Interviewer: The site on this target, a bacterial DUF4258 domain-containing protein, poses a mixed chemical problem. Helices present aromatic side chains next to charged ones, and a nearby glycine-rich loop offers bare backbone. A nanobody has to cover the greasy rings while leaving the polar groups either solvated or paired.

The target sequence is: MPILSLKSARSKIREILQGGHSTVFPTVHCKERMIERNVQMDDLLHLLFWGTVEHGQELDDKAQNIFRVTGGDIEGEPLIVVVQIVIEDNRLNCISVF

The starting nanobody is: QVQLVESGGGLVQAGGSLRLSCAASGLTFPIDASGWFRQAPGKEREFVAAIDSDGNTLYADSVKGRFTISRDNSKNTQYLQMNSLKPEDTAVYYCAAQVDDYGRPIRYIDYWGQGTQVTVSS

Computed backbone of the complex, before any changes:
């Protein structure tokens, strides 16, 4: 499994996002957080496209292609998603939002 | 000094077409991504379409298949071709751009245009 640099991760996220909602998979935990924050799927896609990609903060994140994408929702309110890029499945797993 | 200038808005009958342009000037960094948002009176801002420097696009479901975003990197200009227009597309359309500057703090969208009115009559 290739480990992505920040630049490659940004490009790969945008490539995958061209498939729209069908390529973005929030976990049960992420869905609960989205409800708490009033975050819709369109806000999440927006953040993934426009946001700044940073390395994940946990020790194993780099090996799992887990990144932090920081930016805002469609209205510009601050939003962060923790996302795993699953290259072989052409999908984005969203682990949590903040 | 960076300025985004929209053009191509106006009044059109339902079923018609318009082409919006957004020209960027005063850039010190290359545009990484650009796109369009819209806002109708009394409604929240809505994302419309975006394109990055590699040609990756993202469209709102409400415009997919009817709108096409493109860019001309030689002119620092992006375009939104709007076909099969509906009264629901009536809004002020805002151009947005994000520049490639790795040294900056967390930034969402760097620059916004002033907006151009699109009115679709029934």
């Amino acid at each position: 499994m290739p480990i992505l640099s920040l630049k490659s991760a940004r490009s790969k996220i945008r490539e995958i996002l061209q498939g729209g909602h069908s390529t973005v998979f929030p976990t049960v935990h992420c869905k609960e957080r989205m409800i708490e924050r009033n975050v819709q799927m369109d806000d999440l896609l927006h953040l993934l496209f426009w946001g700044t990609v940073e390395h994940g903060q946990e020790l194993d994140d780099k090996a799992q292609n887990i990144f932090r994408v920081t930016g805002g929702d469609i209205e510009g309110e601050p939003l962060i998603v923790v996302v795993q890029i699953v290259i072989e499945d052409n999908r984005l797993n969203c682990i949590s939002v903040f | 000094q960076v300025q985004l200038v929209e053009s191509g808005g106006g009044l059109v009958q339902a079923g018609g077409s318009l082409r919006l342009s957004c020209a960027a000037s005063g850039l010190t960094f290359p545009i990484d991504a650009s796109g369009w948002f819209r806002q109708a009176p009394g409604k929240e801002r809505e994302f419309v379409a975006a394109i990055d420097s590699d040609g990756n696009t993202l469209y709102a479901d409400s415009v997919k298949g009817r709108f096409t975003i493109s860019r001309d990197n030689s002119k620092n200009t992006q375009y939104l071709q709007m076909n099969s227009l509906k009264p629901e597309d009536t809004a002020v359309y805002y151009c947005a751009a994000q520049v490639d500057d790795y040294g900056r703090p967390i930034r969402y969208i760097d620059y916004w245009g002033q907006g151009t009115q699109v009115t679709v009559s029934s």

How do they meet?

Designer: The structures and binding effects here are all computed rather than measured, each outcome reflecting how a prediction rates the interface. Numbering runs sequentially along each chain, with no antibody scheme.

The target's F49 and W50 are covered by the nanobody's A33 and A50, and its F37, Q98 and I109 also lie against W50. CDR2 meets the target helix carrying R14 and Q18, while CDR3 reaches toward the target loop around G72.

Interviewer: The first variant combines D32→R and A33→I in CDR1 with R107→G in CDR3. How does it fare?

Designer: Together they are expected to help, and this variant becomes the current lead. The nanobody's D32 forms salt bridges with target R10 and R14, whereas R32 only grazes R14. I33 keeps alanine's contacts with target F49 and W50 and extends to R14. R107 hardly reaches target W50 and T52, but the G107 backbone hydrogen-bonds to T52 and to the backbone of target G72.

Elsewhere, the nanobody's D52 gains contact with target F49, I106 meets target T52, and Y108 bonds to the backbone of target G71, while Q98 loses its hydrogen bond to target R14. Fuller packing and a closer CDR3 backbone may explain the gain, but no single mutation can take the credit.

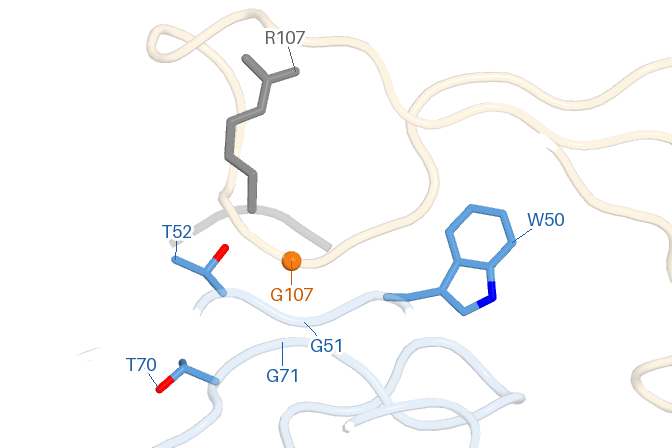
R107→G near target W50, G51, T52, T70 and G71, with the old side chain in gray, the new residue in orange and the target in blue. Dashes in these pictures mark polar contacts in a single prediction; the discussion ignores those that don't recur across predictions.

Interviewer: What does Y108→A do in CDR3?

Designer: It is expected to hurt, so tyrosine stays. Y108 lies against target G71 and G72 and hydrogen-bonds to the G71 backbone. Alanine makes no lasting contact, and the neighboring G107 loses its bond to target G72. Glycines leave a surface that a flat ring can approach closely, so the tyrosine may steady this stretch of CDR3.

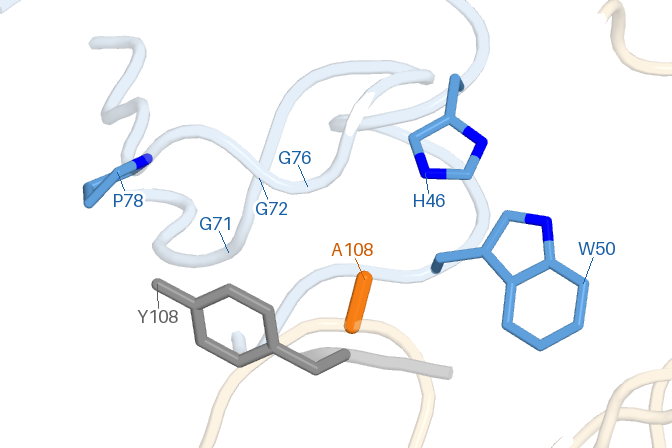
Y108→A with target H46, W50, G71, G72, G76 and P78.

Interviewer: And Q98→H, also in CDR3?

Designer: That is expected to hurt badly. Glutamine rests against target W50 and hydrogen-bonds to its backbone. With histidine, the nanobody has no reliable placement, so there are no new contacts to interpret. A shorter, stiffer side chain may be unable to put a hydrogen-bond donor where the flexible amide does.

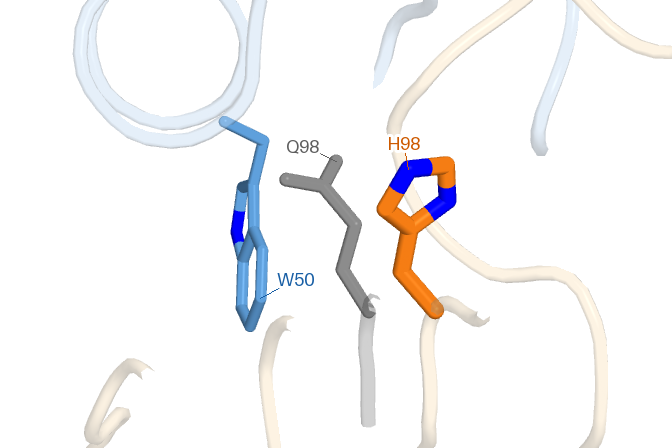
Q98→H beside target W50.

Interviewer: How about I33→L in CDR1?

Designer: Although the residues are isomers, the swap is expected to hurt greatly. I33 touches target R14, F49 and W50, while the leucine variant yields no trustworthy complex. Leucine branches one carbon farther from the backbone, which suggests that shape matters here as well as hydrophobicity.

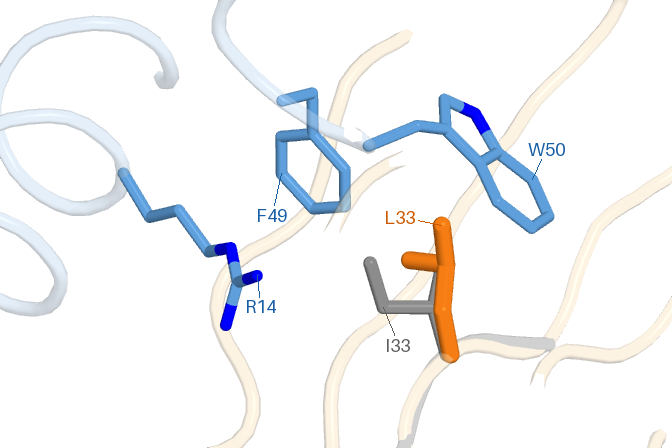
I33→L laid onto the current lead's pose, with target R14, F49 and W50.

Interviewer: In CDR2, what comes of D52→I?

Designer: It is expected to hurt severely. Aspartate forms a salt bridge with target R14 and sits against both R14 and F49. With isoleucine, the binding arrangement becomes uncertain. A hydrocarbon might suit the phenylalanine, but it cannot pair with the arginine's charge, and that is a plausible cost.

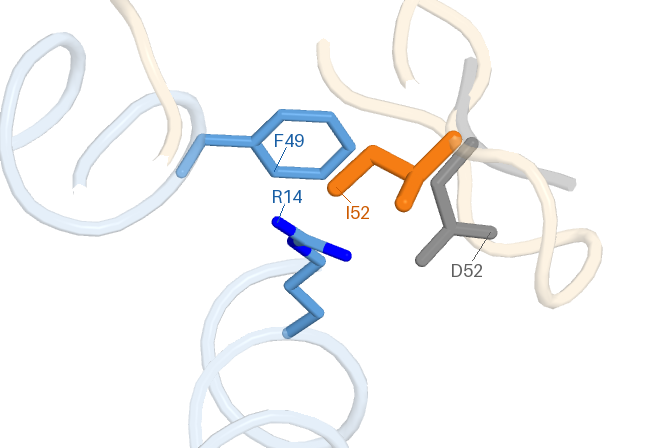
D52→I laid onto the current lead's pose, with target R14 and F49.

Interviewer: What about G35→A in CDR1?

Designer: The added methyl group is expected to hurt a great deal. G35 only brushes target W50, yet the alanine variant cannot be placed with confidence. So faint a contact does not explain the result. Glycine may leave room for the tryptophan or for the nanobody's own side chains.

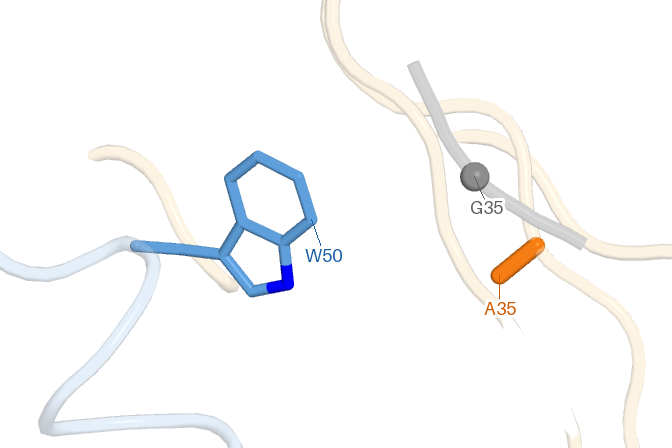
G35→A beside target W50.

Interviewer: Back in CDR3, how does G107→S fare?

Designer: It is expected to hurt substantially. Glycine's backbone bonds to target T52 and G72, whereas serine holds no consistent contact, and the nanobody's I33 also loses touch with target R14. Glycine can adopt backbone angles that other residues disfavor, so a side chain here may distort the loop or block its approach.

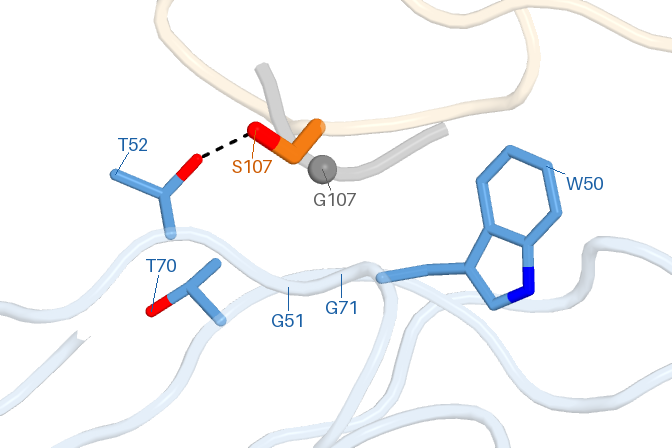
G107→S with target W50, G51, T52, T70 and G71.

Interviewer: And A50→L in the nanobody's CDR2?

Designer: Leucine is expected to hurt sharply. Alanine nestles against target F49 and W50, and the larger residue leaves no convincing bound arrangement. The methyl group probably fills the available space already, so extra carbon would crowd the rings.

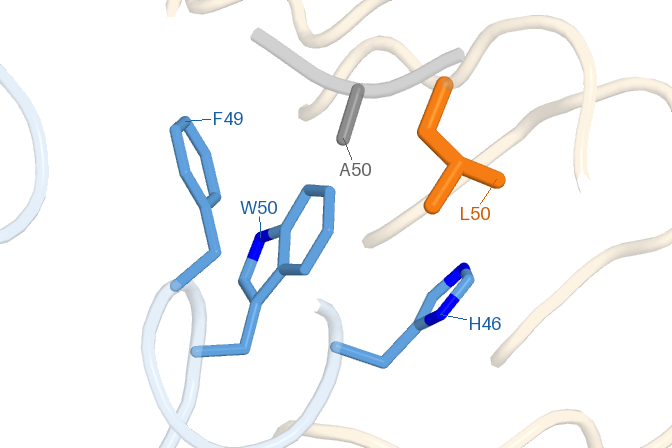
A50→L with target H46, F49 and W50.

Interviewer: What happens with I109→S in CDR3?

Designer: This is expected to hurt by a wide margin. I109 leans on target W50, while the serine variant has no dependable position on the target. A small hydroxyl-bearing side chain is presumably a poor substitute for hydrocarbon against the indole ring.

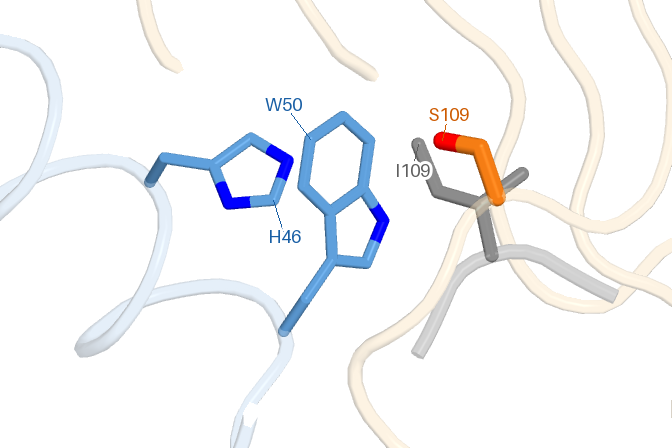
I109→S with target H46 and W50.

Interviewer: How does Y108→T compare with the current lead?

Designer: Threonine is expected to hurt. Like alanine, it gives up tyrosine's packing on target G71 and G72 and the bond to G71, and the link from G107 to target G72 goes too. The nanobody's R32 also ends up near target R10, a like charge. Having a hydroxyl seems insufficient without the ring's reach.

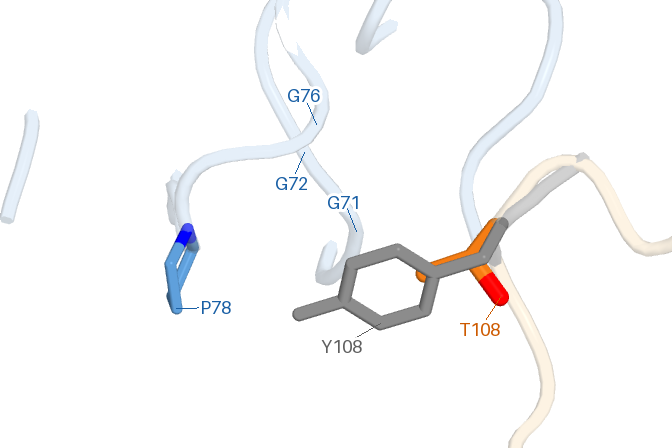
Y108→T with target G71, G72, G76 and P78.

Interviewer: And G107→F?

Designer: It is expected to hurt heavily. In place of glycine's backbone bonds to target T52 and G72, there is no credible complex to inspect. Since small, polar serine and large, nonpolar phenylalanine both fare poorly, the likely advantage of glycine is having no side chain at all.

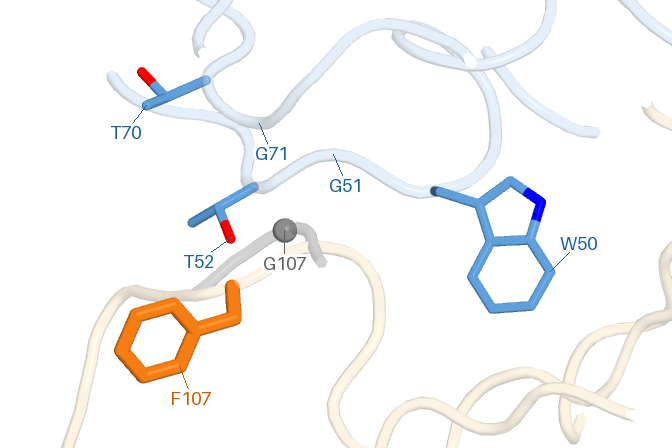
G107→F with target W50, G51, T52, T70 and G71.

Interviewer: What does F29→Y do in CDR1?

Designer: It is expected to be roughly neutral, and the current lead keeps F29. Neither ring stays in contact with the target, so the added hydroxyl has no evident partner across the interface.

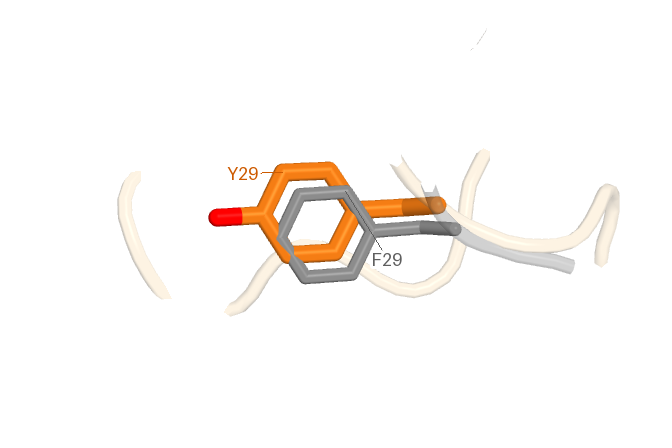
F29→Y, with no target residue close enough to be drawn.

Interviewer: How about Y108→W in CDR3?

Designer: The larger ring is expected to hurt. Tryptophan still covers target G71 and G72, but lacks tyrosine's hydrogen bond to G71. The nanobody's F47 gains contact with target I74, while I33 parts from target R14, I106 parts from target T52, and G107 loses its bond to target G72. Alanine, threonine and tryptophan all forfeit the bonds to G71 and G72, which suggests that tyrosine's value includes supporting that polar network.

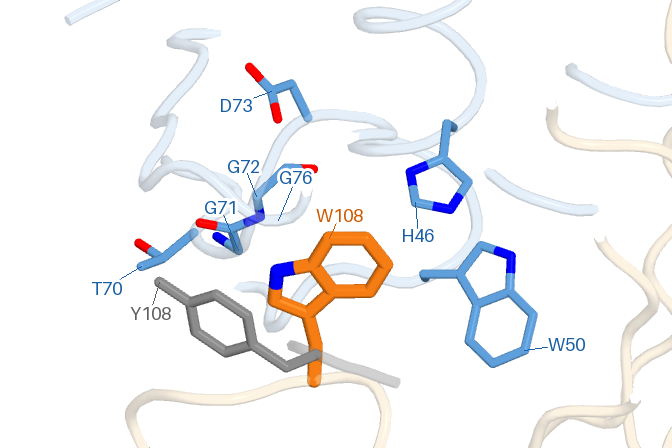
Y108→W with target H46, W50, T70, G71, G72, D73 and G76.

Interviewer: In CDR2, what is the effect of L58→R?

Designer: Arginine is expected to hurt markedly. Leucine sits against target L45 and F49, and the mutation leaves the docking unresolved. The likely difficulty is putting a long, charged side chain on a nonpolar patch, where it would shed water with little compensation.

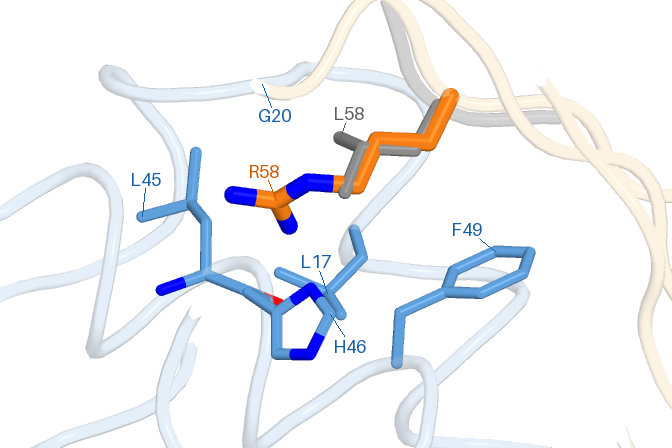
L58→R laid onto the current lead's pose, with target L17, G20, L45, H46 and F49.

Interviewer: What about I106→P in CDR3?

Designer: Proline is expected to help, and this variant becomes the current lead. Both residues rest on target T52, so the contacts do not explain the difference. Proline restricts its own backbone and may hold the loop in a shape that presents G107 and Y108 to the target.

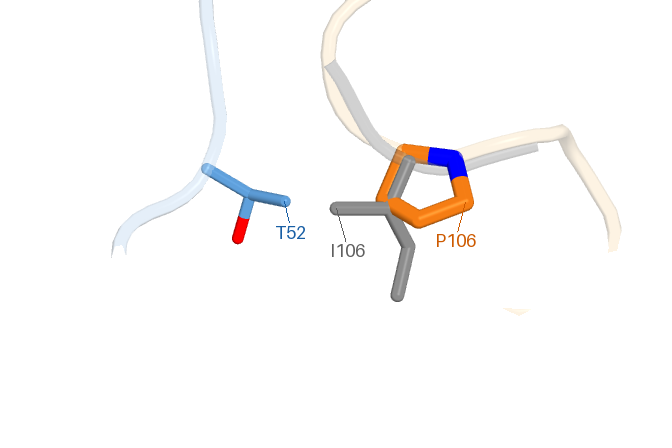
I106→P beside target T52.

Interviewer: And I109→V in the same loop?

Designer: It is expected to help, so valine joins P106 in the current lead. Like isoleucine, it lies against target W50. Meanwhile the nanobody's framework R45 gains packing on target I74, a hydrogen bond to the I74 backbone, and a bond from its own backbone to target E75. Removing one carbon may let the surfaces settle closer while preserving the nonpolar character that serine lacks.

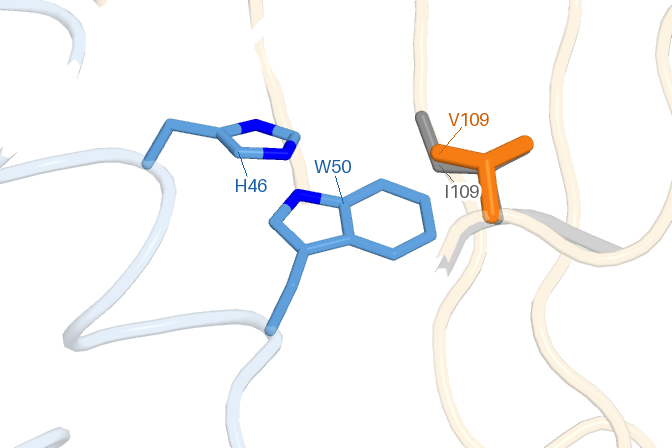
I109→V with target H46 and W50.

Interviewer: Which design comes out best overall?

Designer: The one carrying D32→R, A33→I, I106→P, R107→G and I109→V. Its interface is modelled with confidence, and it is predicted to bind far better than the start.

Its sequence is: QVQLVESGGGLVQAGGSLRLSCAASGLTFPIRISGWFRQAPGKEREFVAAIDSDGNTLYADSVKGRFTISRDNSKNTQYLQMNSLKPEDTAVYYCAAQVDDYGRPPGYVDYWGQGTQVTVSS

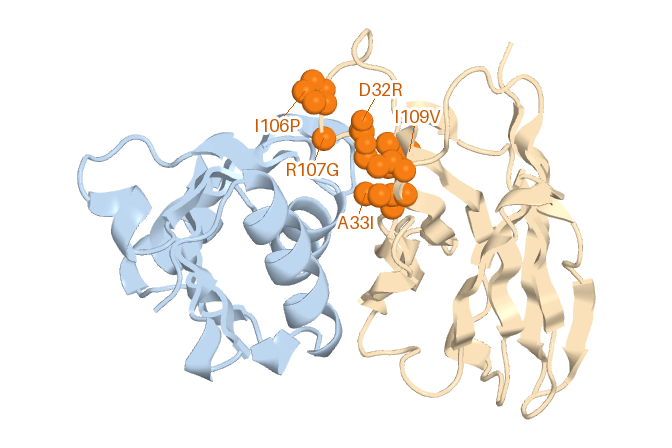
The whole final complex, with the target pale blue, the nanobody pale orange and the side chains that differ from the start as orange spheres.

Interviewer: What does this target want from a binder?

Designer: The predictions favor a closely fitted nonpolar surface over target F49 and W50. On the nanobody, that means isoleucine at 33, leucine at 58 and valine at 109, with G35 and A50 staying small. Around that patch they favor specific polar partners: D52 for the charge of target R14, and Q98 for the backbone of target W50. Against target T52, G71 and G72, they favor proline, glycine and tyrosine at 106 to 108, a combination that appears to supply rigidity, close approach and hydrogen bonds. The nanobody's N56 and T57 bond to target Q18, and its framework F37, R45 and F47 add contacts, though no variant tests those positions.

The predictions disfavor extra bulk at nanobody positions 35, 50 and 107, shifted branching at 33, a charged or polar side chain at 58 or 109, and replacements that sacrifice the polar interactions of D52, Q98 or Y108.